The binder covers a largely hydrophobic surface of an ArsR-family transcriptional regulator from Duganella, formed by a helix face, neighboring strands and loops, with charged residues around the rim.

Target sequence: MKTLTTITTCDEDQFIQYSRRVARLIDQGSELPEESHIMFGDPADLLKLLRADNRALFSAIKDHPGSVSDIAEHLQRQPNAVQRDINELERFGIVAIEKRLIPDHGYVEEVHLTAKRFKLEADLI

Starting nanobody: QVQLQESGGGLVQAGGSLRLSCAASGNTSSLSIMGWYRQAPGKEREFVAAILPEDRTIYADSVKGRFTISRDNAKNTVYLQMNSLKPEDTAVYYCASINYLYWGQGTQVTVSS

Computed backbone of the complex, before any changes:
């Protein structure tokens, strides 16, 4: 789990410069940061994260990591809708779904955040 | 927690093609920003290509129009199709999770003139 994930936008040149910096840090044997970056090319994709359902979903996952059905019960939402939202957040790298073996019950899936803090940054112009 | 395994490298003549694969395994949940780097002998590791969560692709200028990155999320696999290969493409190619800073062990690509 990272301490901070910054979610931002970037153009192609900014992404390439970031990627070169990461490669140099690794080649120099520097410690990898406890921070990570999630970058979108289109600000509209970043705005999807600010939907009210997503903010409630972030709080529910932060306070009560658990199964999709547990989270859906907390939110009083349909499990299929919560599953779809969680799958989208997983694709963006904001949540992780971990399989845990429970003796006598088999595998269960637990949803948790990938960082302790998330920071959204965007240049609107 | 995530392990990345590259495959598909080898020896090819200039002008030829290779397709690299990167399989993700271990405690993977999802992979959002994936990419390829390469390192030629005696040189620094350089960025080659990346694929972002909305499947937007980004390429280094040296490979634009010749290389194509893609992925199959159902298989947790990322691909690099390399066409019109040149001797200067000779390198060890590394798969990476750019947002989580994980690296594979690399696969050798050698392009002979």
């Amino acid at each position: 789990m990272k301490t901070l994930t910054t979610i931002t936008t970037c153009d192609e040149d900014q992404f390439i410069q970031y990627s070169r910096r990461v490669a140099r840090l690794i080649d120099q044997g520097s410690e990898l940061p406890e921070e990570s970056h999630i970058m979108f090319g289109d600000p509209a994709d970043l705005l999807k994260l600010l939907r009210a359902d997503n903010r409630a979903l972030f709080s529910a996952i932060k306070d009560h990591p658990g199964s999709v059905s547990d989270i859906a019960e907390h939110l009083q939402r349909q499990p299929n809708a919560v599953q779809r939202d969680i799958n989208e957040l997983e694709r963006f790298g904001i949540v992780a779904i971990e399989k845990r073996l429970i003796p006598d019950h088999g595998y269960v899936e637990e949803v948790h955040l990938t960082a302790k803090r998330f920071k959204l940054e965007a240049d609107l112009i | 927690q995530v392990q990345l395994q590259e495959s598909g490298g080898g020896l090819v003549q200039a002008g030829g093609s290779l397709r690299l694969s990167c399989a993700a395994s271990g405690n993977t949940s999802s992979l959002s920003i994936m990419g390829w780097y390469r390192q030629a002998p005696g040189k620094e590791r350089e960025f080659v290509a990346a694929i972002l969560p909305e499947d937007r692709t980004i390429y280094a200028d040296s490979v634009k129009g010749r290389f194509t990155i893609s992925r199959d999320n159902a298989k947790n696999t990322v691909y690099l199709q390399m066409n019109s290969l040149k001797p200067e493409d000779t390198a060890v190619y590394y798969c990476a999770s750019i947002n989580y800073l994980y690296w594979g062990q690399g696969t050798q690509v050698t392009v002979s003139s």

Numbering runs sequentially along each chain, not by an antibody scheme. All structures and binding effects here come from computation, not measurement. Edits are always in the binder, and the starting design is the first lead.

## Step 1: CDR1 and CDR3

For the Ile33→Leu + Leu101→Val variant, predicted binding persists essentially unchanged. Leu33 keeps target Phe15 and Met39 but lets go of Ile38. Val101 stays against target Pro33, trading Val22 and Leu32 for Leu25. These hydrophobic swaps seem tolerated, but neither is kept.

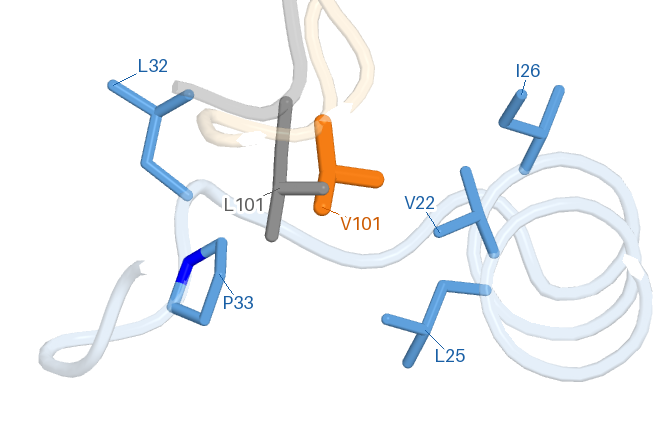
Leu101→Val near target Val22, Leu25, Leu32 and Pro33, with the old side chain gray, the new one orange and the target's residues blue. In every panel, a dashed line is a polar contact in that particular model; some don't hold up in repeat predictions, and the text doesn't count them.

## Step 2: CDR2

The predicted effect of Ala50→Tyr + Glu54→Thr on affinity is strongly detrimental. Ala50 sat against target Phe15, and Glu54 paired with target Arg91. The variant cannot be placed reliably on the target, so it is only a guess that tyrosine overfills the space beside Phe15.

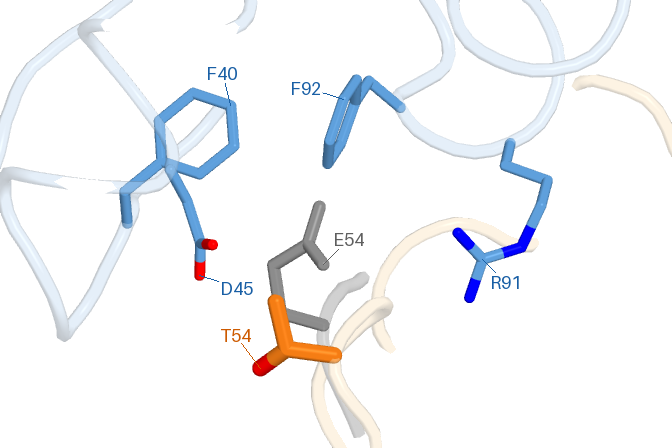
Glu54→Thr near target Asp45, Arg91 and Phe92.

## Step 3: CDR1 and CDR2

Ser32→Tyr + Ala50→Leu is modelled as a looser binder than the current lead. Tyr32 reaches beyond target Phe92 to Ile38, Phe40 and Arg91, while Leu50 still meets Phe15. However, binder Ile33 loses Ile38 and binder Phe47 loses Phe15, suggesting that the added bulk displaces neighbors.

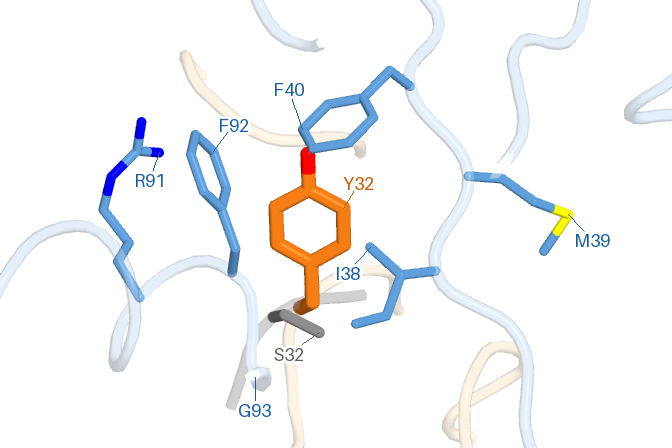
Ser32→Tyr among target Ile38, Phe40, Arg91 and Phe92.

## Step 4: CDR2 and CDR3

After Ile58→Thr + Ile98→Val, the modelled interface is plausibly as stable as before. Thr58 retains target Glu12, Phe15 and Ile16, and Val98 retains Phe15 and Tyr18. Smaller β-branched side chains apparently do the same job, and the lead stands.

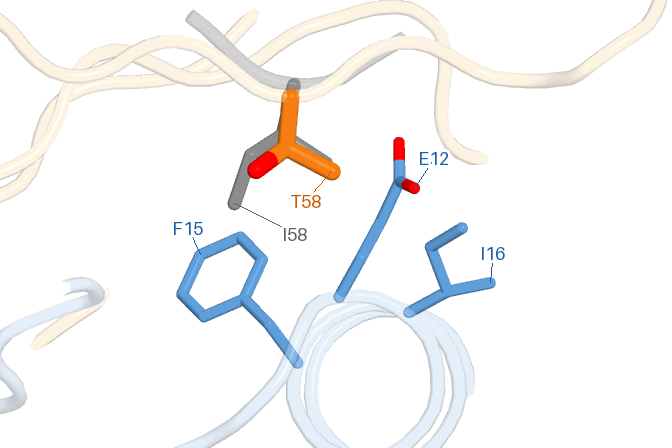
Ile58→Thr beside target Glu12, Phe15 and Ile16.

## Step 5: CDR2 and CDR3

For Tyr59→Arg + Leu101→Lys, predicted affinity falls relative to the current lead. Position 59 only grazes target Glu12 and Ile16 either way. Lys101 abandons the target's Val22, Leu32 and Pro33, making it the likelier cause: that greasy patch offers a charge no partner.

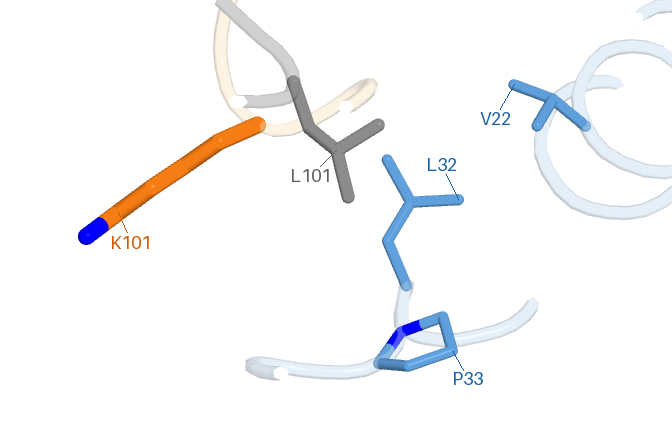
Leu101→Lys near target Val22, Leu32 and Pro33.

## Step 6: CDR1 and CDR3

Ser32→Gly + Leu101→Gln is expected to loosen the binder's grip. Gly32 gives up target Phe92, and polar Gln101 holds only Leu32 of its patch. Binder Ile33 also slips off Ile38 and Met39. Either edit could account for the decline.

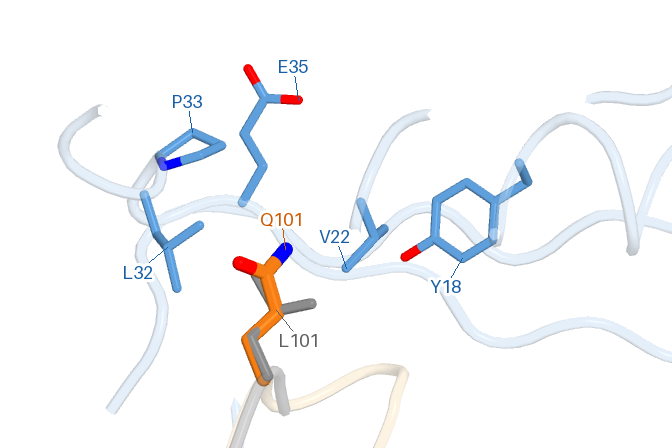
Leu101→Gln near target Val22, Leu32 and Pro33.

## Step 7: CDR1 and CDR3

With Leu31→Ile + Asn99→Arg, computed binding stays much the same. Position 31 has no lasting contact in either form. Asn99 merely brushed the target, whereas Arg99 hydrogen-bonds to its Thr5, Ser36, Thr114 and Gly93 backbone. The cost of desolvating and ordering arginine may cancel that gain, and the lead stays.

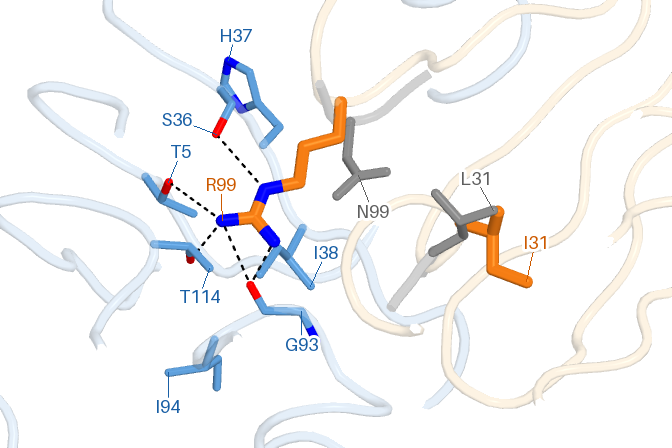
Asn99→Arg and Leu31→Ile, with target Thr5, Ser36, Gly93 and Thr114.

## Step 8: CDR1

The computed effect of Ser29→Thr + Ser32→Glu on affinity is detrimental. Thr29 touches target Ala96 as serine did. Glu32 adds Arg91 to its Phe92 contact but forms no salt bridge, and binder Ile33 loses Ile38. A carboxylate may sit poorly against that aromatic ring.

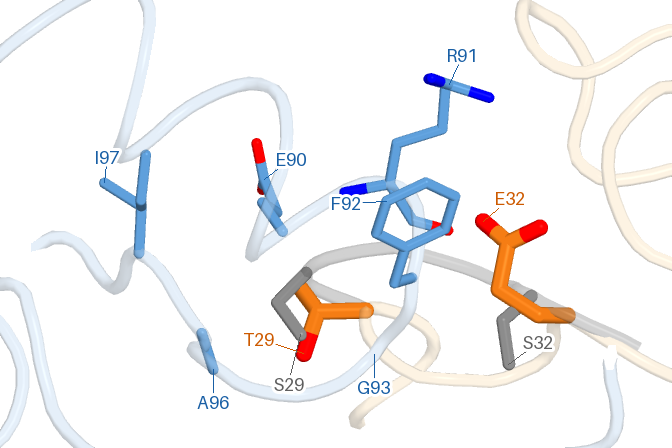
Ser32→Glu and Ser29→Thr near target Arg91, Phe92 and Ala96.

## Step 9: CDR2

Glu54→Gly + Tyr59→Arg is predicted to bind more tightly than the current lead. Glu54 had a salt bridge to target Arg91 but also lay near the like-charged Asp45. Glycine removes both interactions, and binder Pro53 settles against Phe40, giving up its backbone hydrogen bond to Arg91. Arg59 remains peripheral. Relieved repulsion or a freer loop may explain the gain, though neither edit is tested alone. Both carry forward.

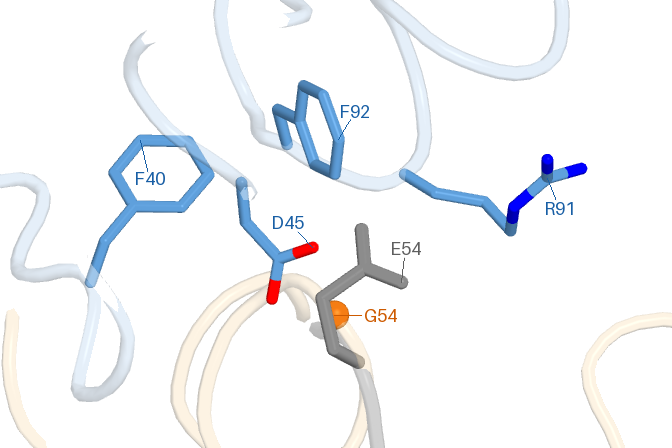
Glu54→Gly near target Phe40, Asp45, Arg91 and Phe92.

## Step 10: CDR2 and CDR3

The modelled interface after Pro53→Leu + Tyr100→Arg is plausibly far less stable. Leu53 keeps target Phe40 and Phe92 and adds Arg91, but proline's rigidity is gone. Tyr100 rested on target Lys2, while Arg100 finds no stable partner, perhaps repelled by that lysine. Binder Thr28 also loses a hydrogen bond to Glu90.

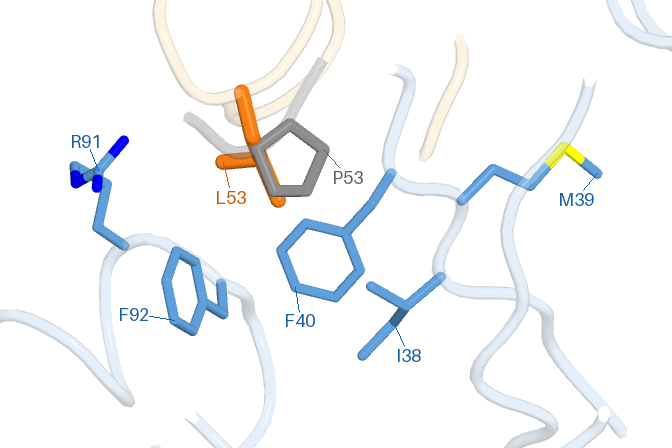
Pro53→Leu beside target Phe40, Arg91 and Phe92.

## Step 11: CDR2 and CDR3

For Pro53→Met + Tyr102→Arg, predicted affinity falls sharply. Met53 touches the same residues as Leu53, and Arg102 trades tyrosine's contact with target Leu32 for a glancing one with Ile26. Binder Thr28, Ser29 and Ser32 lose their holds on Glu90, Ala96 and Phe92, hinting that a longer residue at 53 pushes CDR1 away.

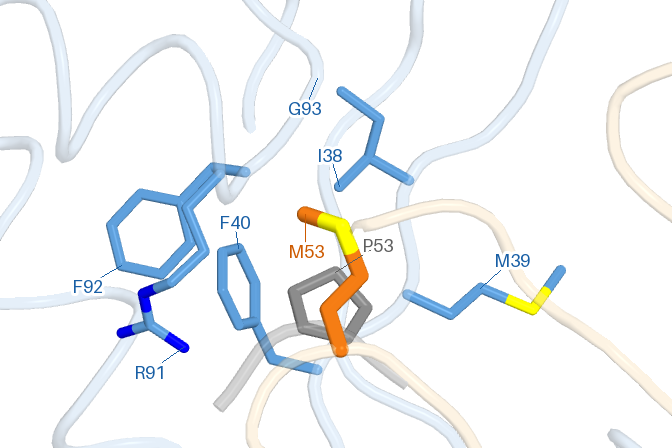
Pro53→Met beside target Phe40, Arg91 and Phe92.

## Step 12: CDR1 and CDR3

Ser32→Gln + Tyr102→Arg is predicted to weaken the binder's hold. Gln32 leaves target Phe92, and Arg102 again leaves Leu32. The drop is milder than in step 11, which shares Arg102, adding to the suspicion that Pro53 matters.

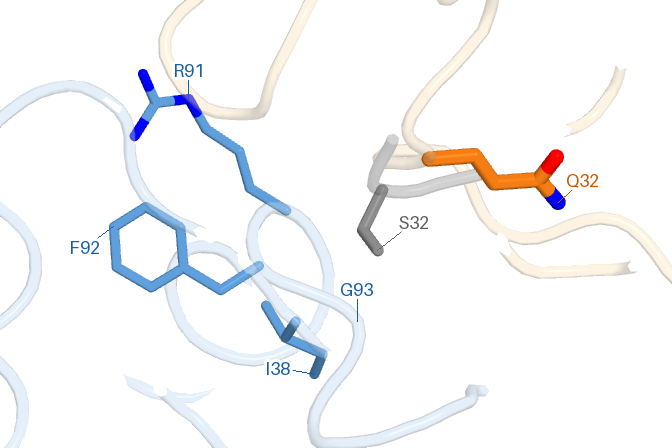
Ser32→Gln near target Arg91 and Phe92.

## Step 13: CDR1 and CDR2

For the Ser29→Arg + Arg59→Lys variant, modelled binding deteriorates. Lys59 is as marginal as arginine was. Arg29 exchanges contact with target Ala96 for a salt bridge to Glu90, while binder Thr28 loses its bond to that glutamate. An exposed ion pair may not repay the lost fit.

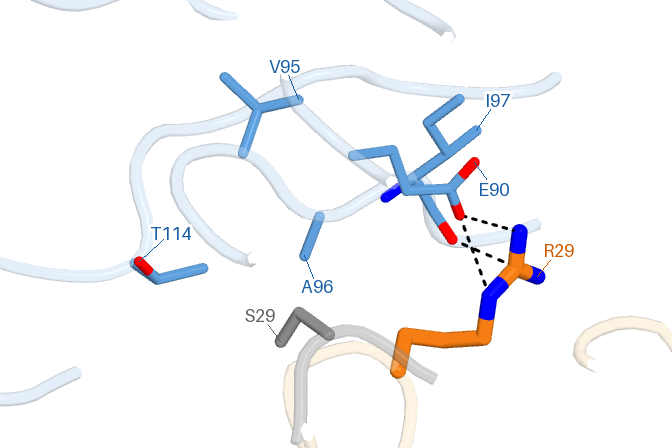
Ser29→Arg near target Glu90 and Ala96.

## Step 14: CDR3

The expected effect of Tyr100→Trp + Leu101→Tyr on affinity is beneficial. Trp100 keeps target Lys2 and reaches Thr114, which the lead's Tyr100 does not. Tyr101 covers Val22, Leu32 and Pro33, though no longer Leu25, and the backbone of binder Asn99 gains a hydrogen bond to Ser36. The larger rings plausibly bury more surface. Credit is shared, and both edits join the lead.

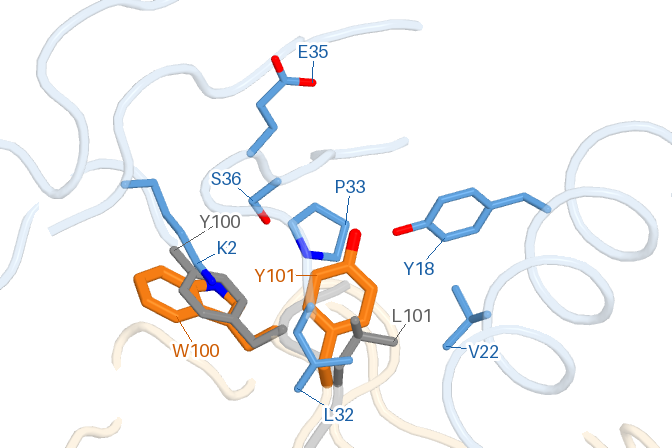
Leu101→Tyr and Tyr100→Trp with target Lys2, Val22, Leu32 and Pro33.

## Step 15: CDR2

Leu52→Arg + Asp55→Asn is predicted to be looser than the current lead. Position 55 stays clear of the target. Arg52 keeps target Phe15 and hydrogen-bonds to the Met39 backbone, but binder Ile33 loses Ile38 and Met39. A charge here seems to disturb the hydrophobic core, despite a new salt bridge from binder Arg56 to Asp45.

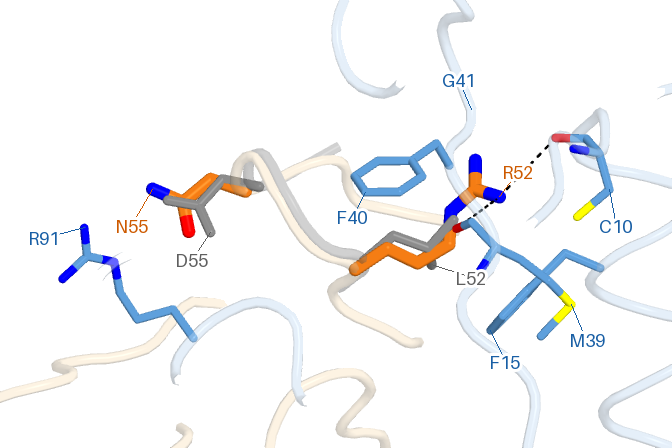
Leu52→Arg and Asp55→Asn near target Phe15 and Met39.

## Step 16: CDR2 and CDR3

After Gly54→His + Tyr101→Val, the computed interface is plausibly much less stable. His54 hydrogen-bonds to target Asp45 and leans on Phe92, both of which glycine only skimmed. Val101 keeps tyrosine's partners, but binder Ile98 loses Val22 and Asn99 loses its backbone bond to Ser36. The contacts hardly explain so large a drop; glycine's backbone freedom and tyrosine's area may both matter.

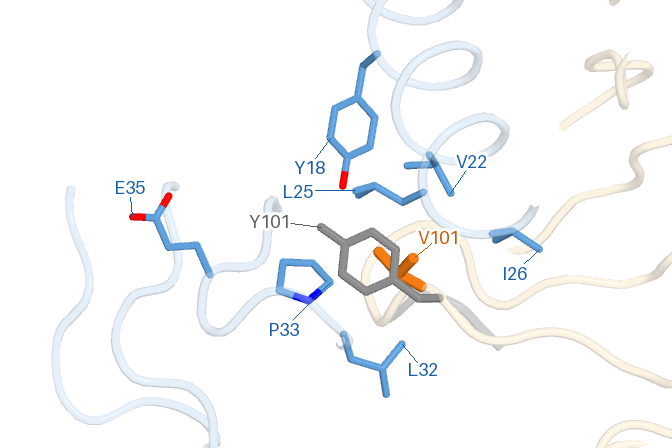
Tyr101→Val near target Val22, Leu32 and Pro33.

## Step 17: CDR1 and CDR2

For Ser29→Glu + Arg59→Ser, predicted affinity stays level. Glu29 keeps target Ala96 and adds Gly93 and Thr114, perhaps offsetting its closeness to the like-charged Glu90. Ser59 only brushes Ile16, suggesting that arginine is dispensable there. Neither edit is adopted.

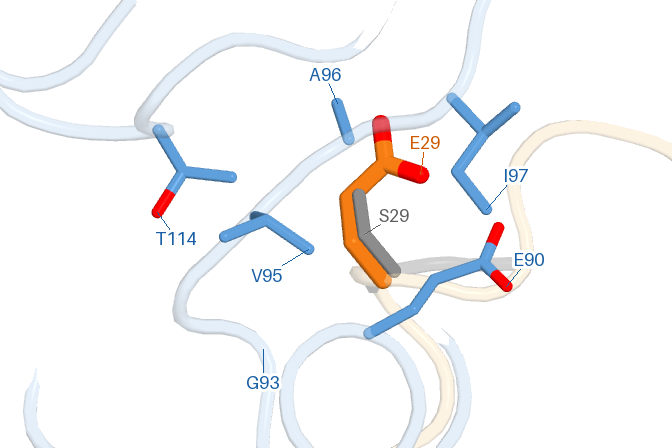
Ser29→Glu near target Glu90, Gly93, Ala96 and Thr114.

## What the target wants

The best design is the lead from step 14, carrying Glu54→Gly + Tyr59→Arg + Tyr100→Trp + Leu101→Tyr. It is predicted to bind far better than the start, with a confidently modelled interface.

Final sequence: QVQLQESGGGLVQAGGSLRLSCAASGNTSSLSIMGWYRQAPGKEREFVAAILPGDRTIRADSVKGRFTISRDNAKNTVYLQMNSLKPEDTAVYYCASINWYYWGQGTQVTVSS

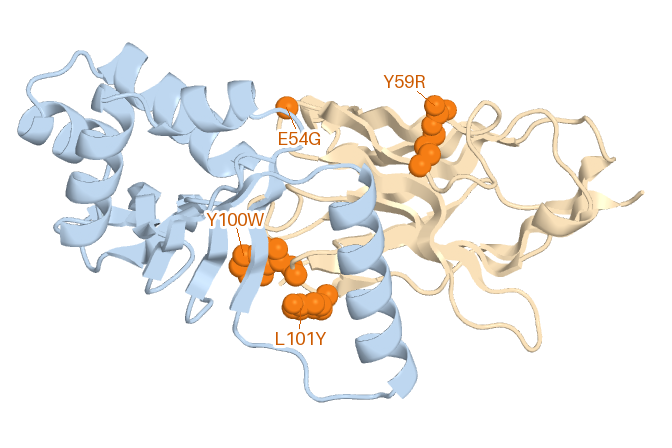
The whole final complex, with the target pale blue, the binder pale orange and side chains that differ from the start as orange spheres.

The predictions favor a hydrophobic core around target Phe15, built from binder Ile33, Phe47, Ala50, Leu52, Ile58 and Ile98. Conservative swaps pass at 33, 58 and 98, while variants with bulk at 50 or charge at 52 fare worse. The untested framework residues Tyr37 and Trp103 cover more of that helix, and Arg45 and Lys64 pair with target Asp27 and Glu12.

Near target Phe92, the models prefer a compact set of binder residues: Ser32, Pro53 and Gly54. In CDR3 they favor aromatics, with Trp100 against target Lys2 and Thr114, and Tyr101 on the Val22, Leu32 and Pro33 patch. They argue against lysine or glutamine at 101, arginine at 29, 100 or 102, and adding hydrogen bonds or salt bridges at the expense of existing packing.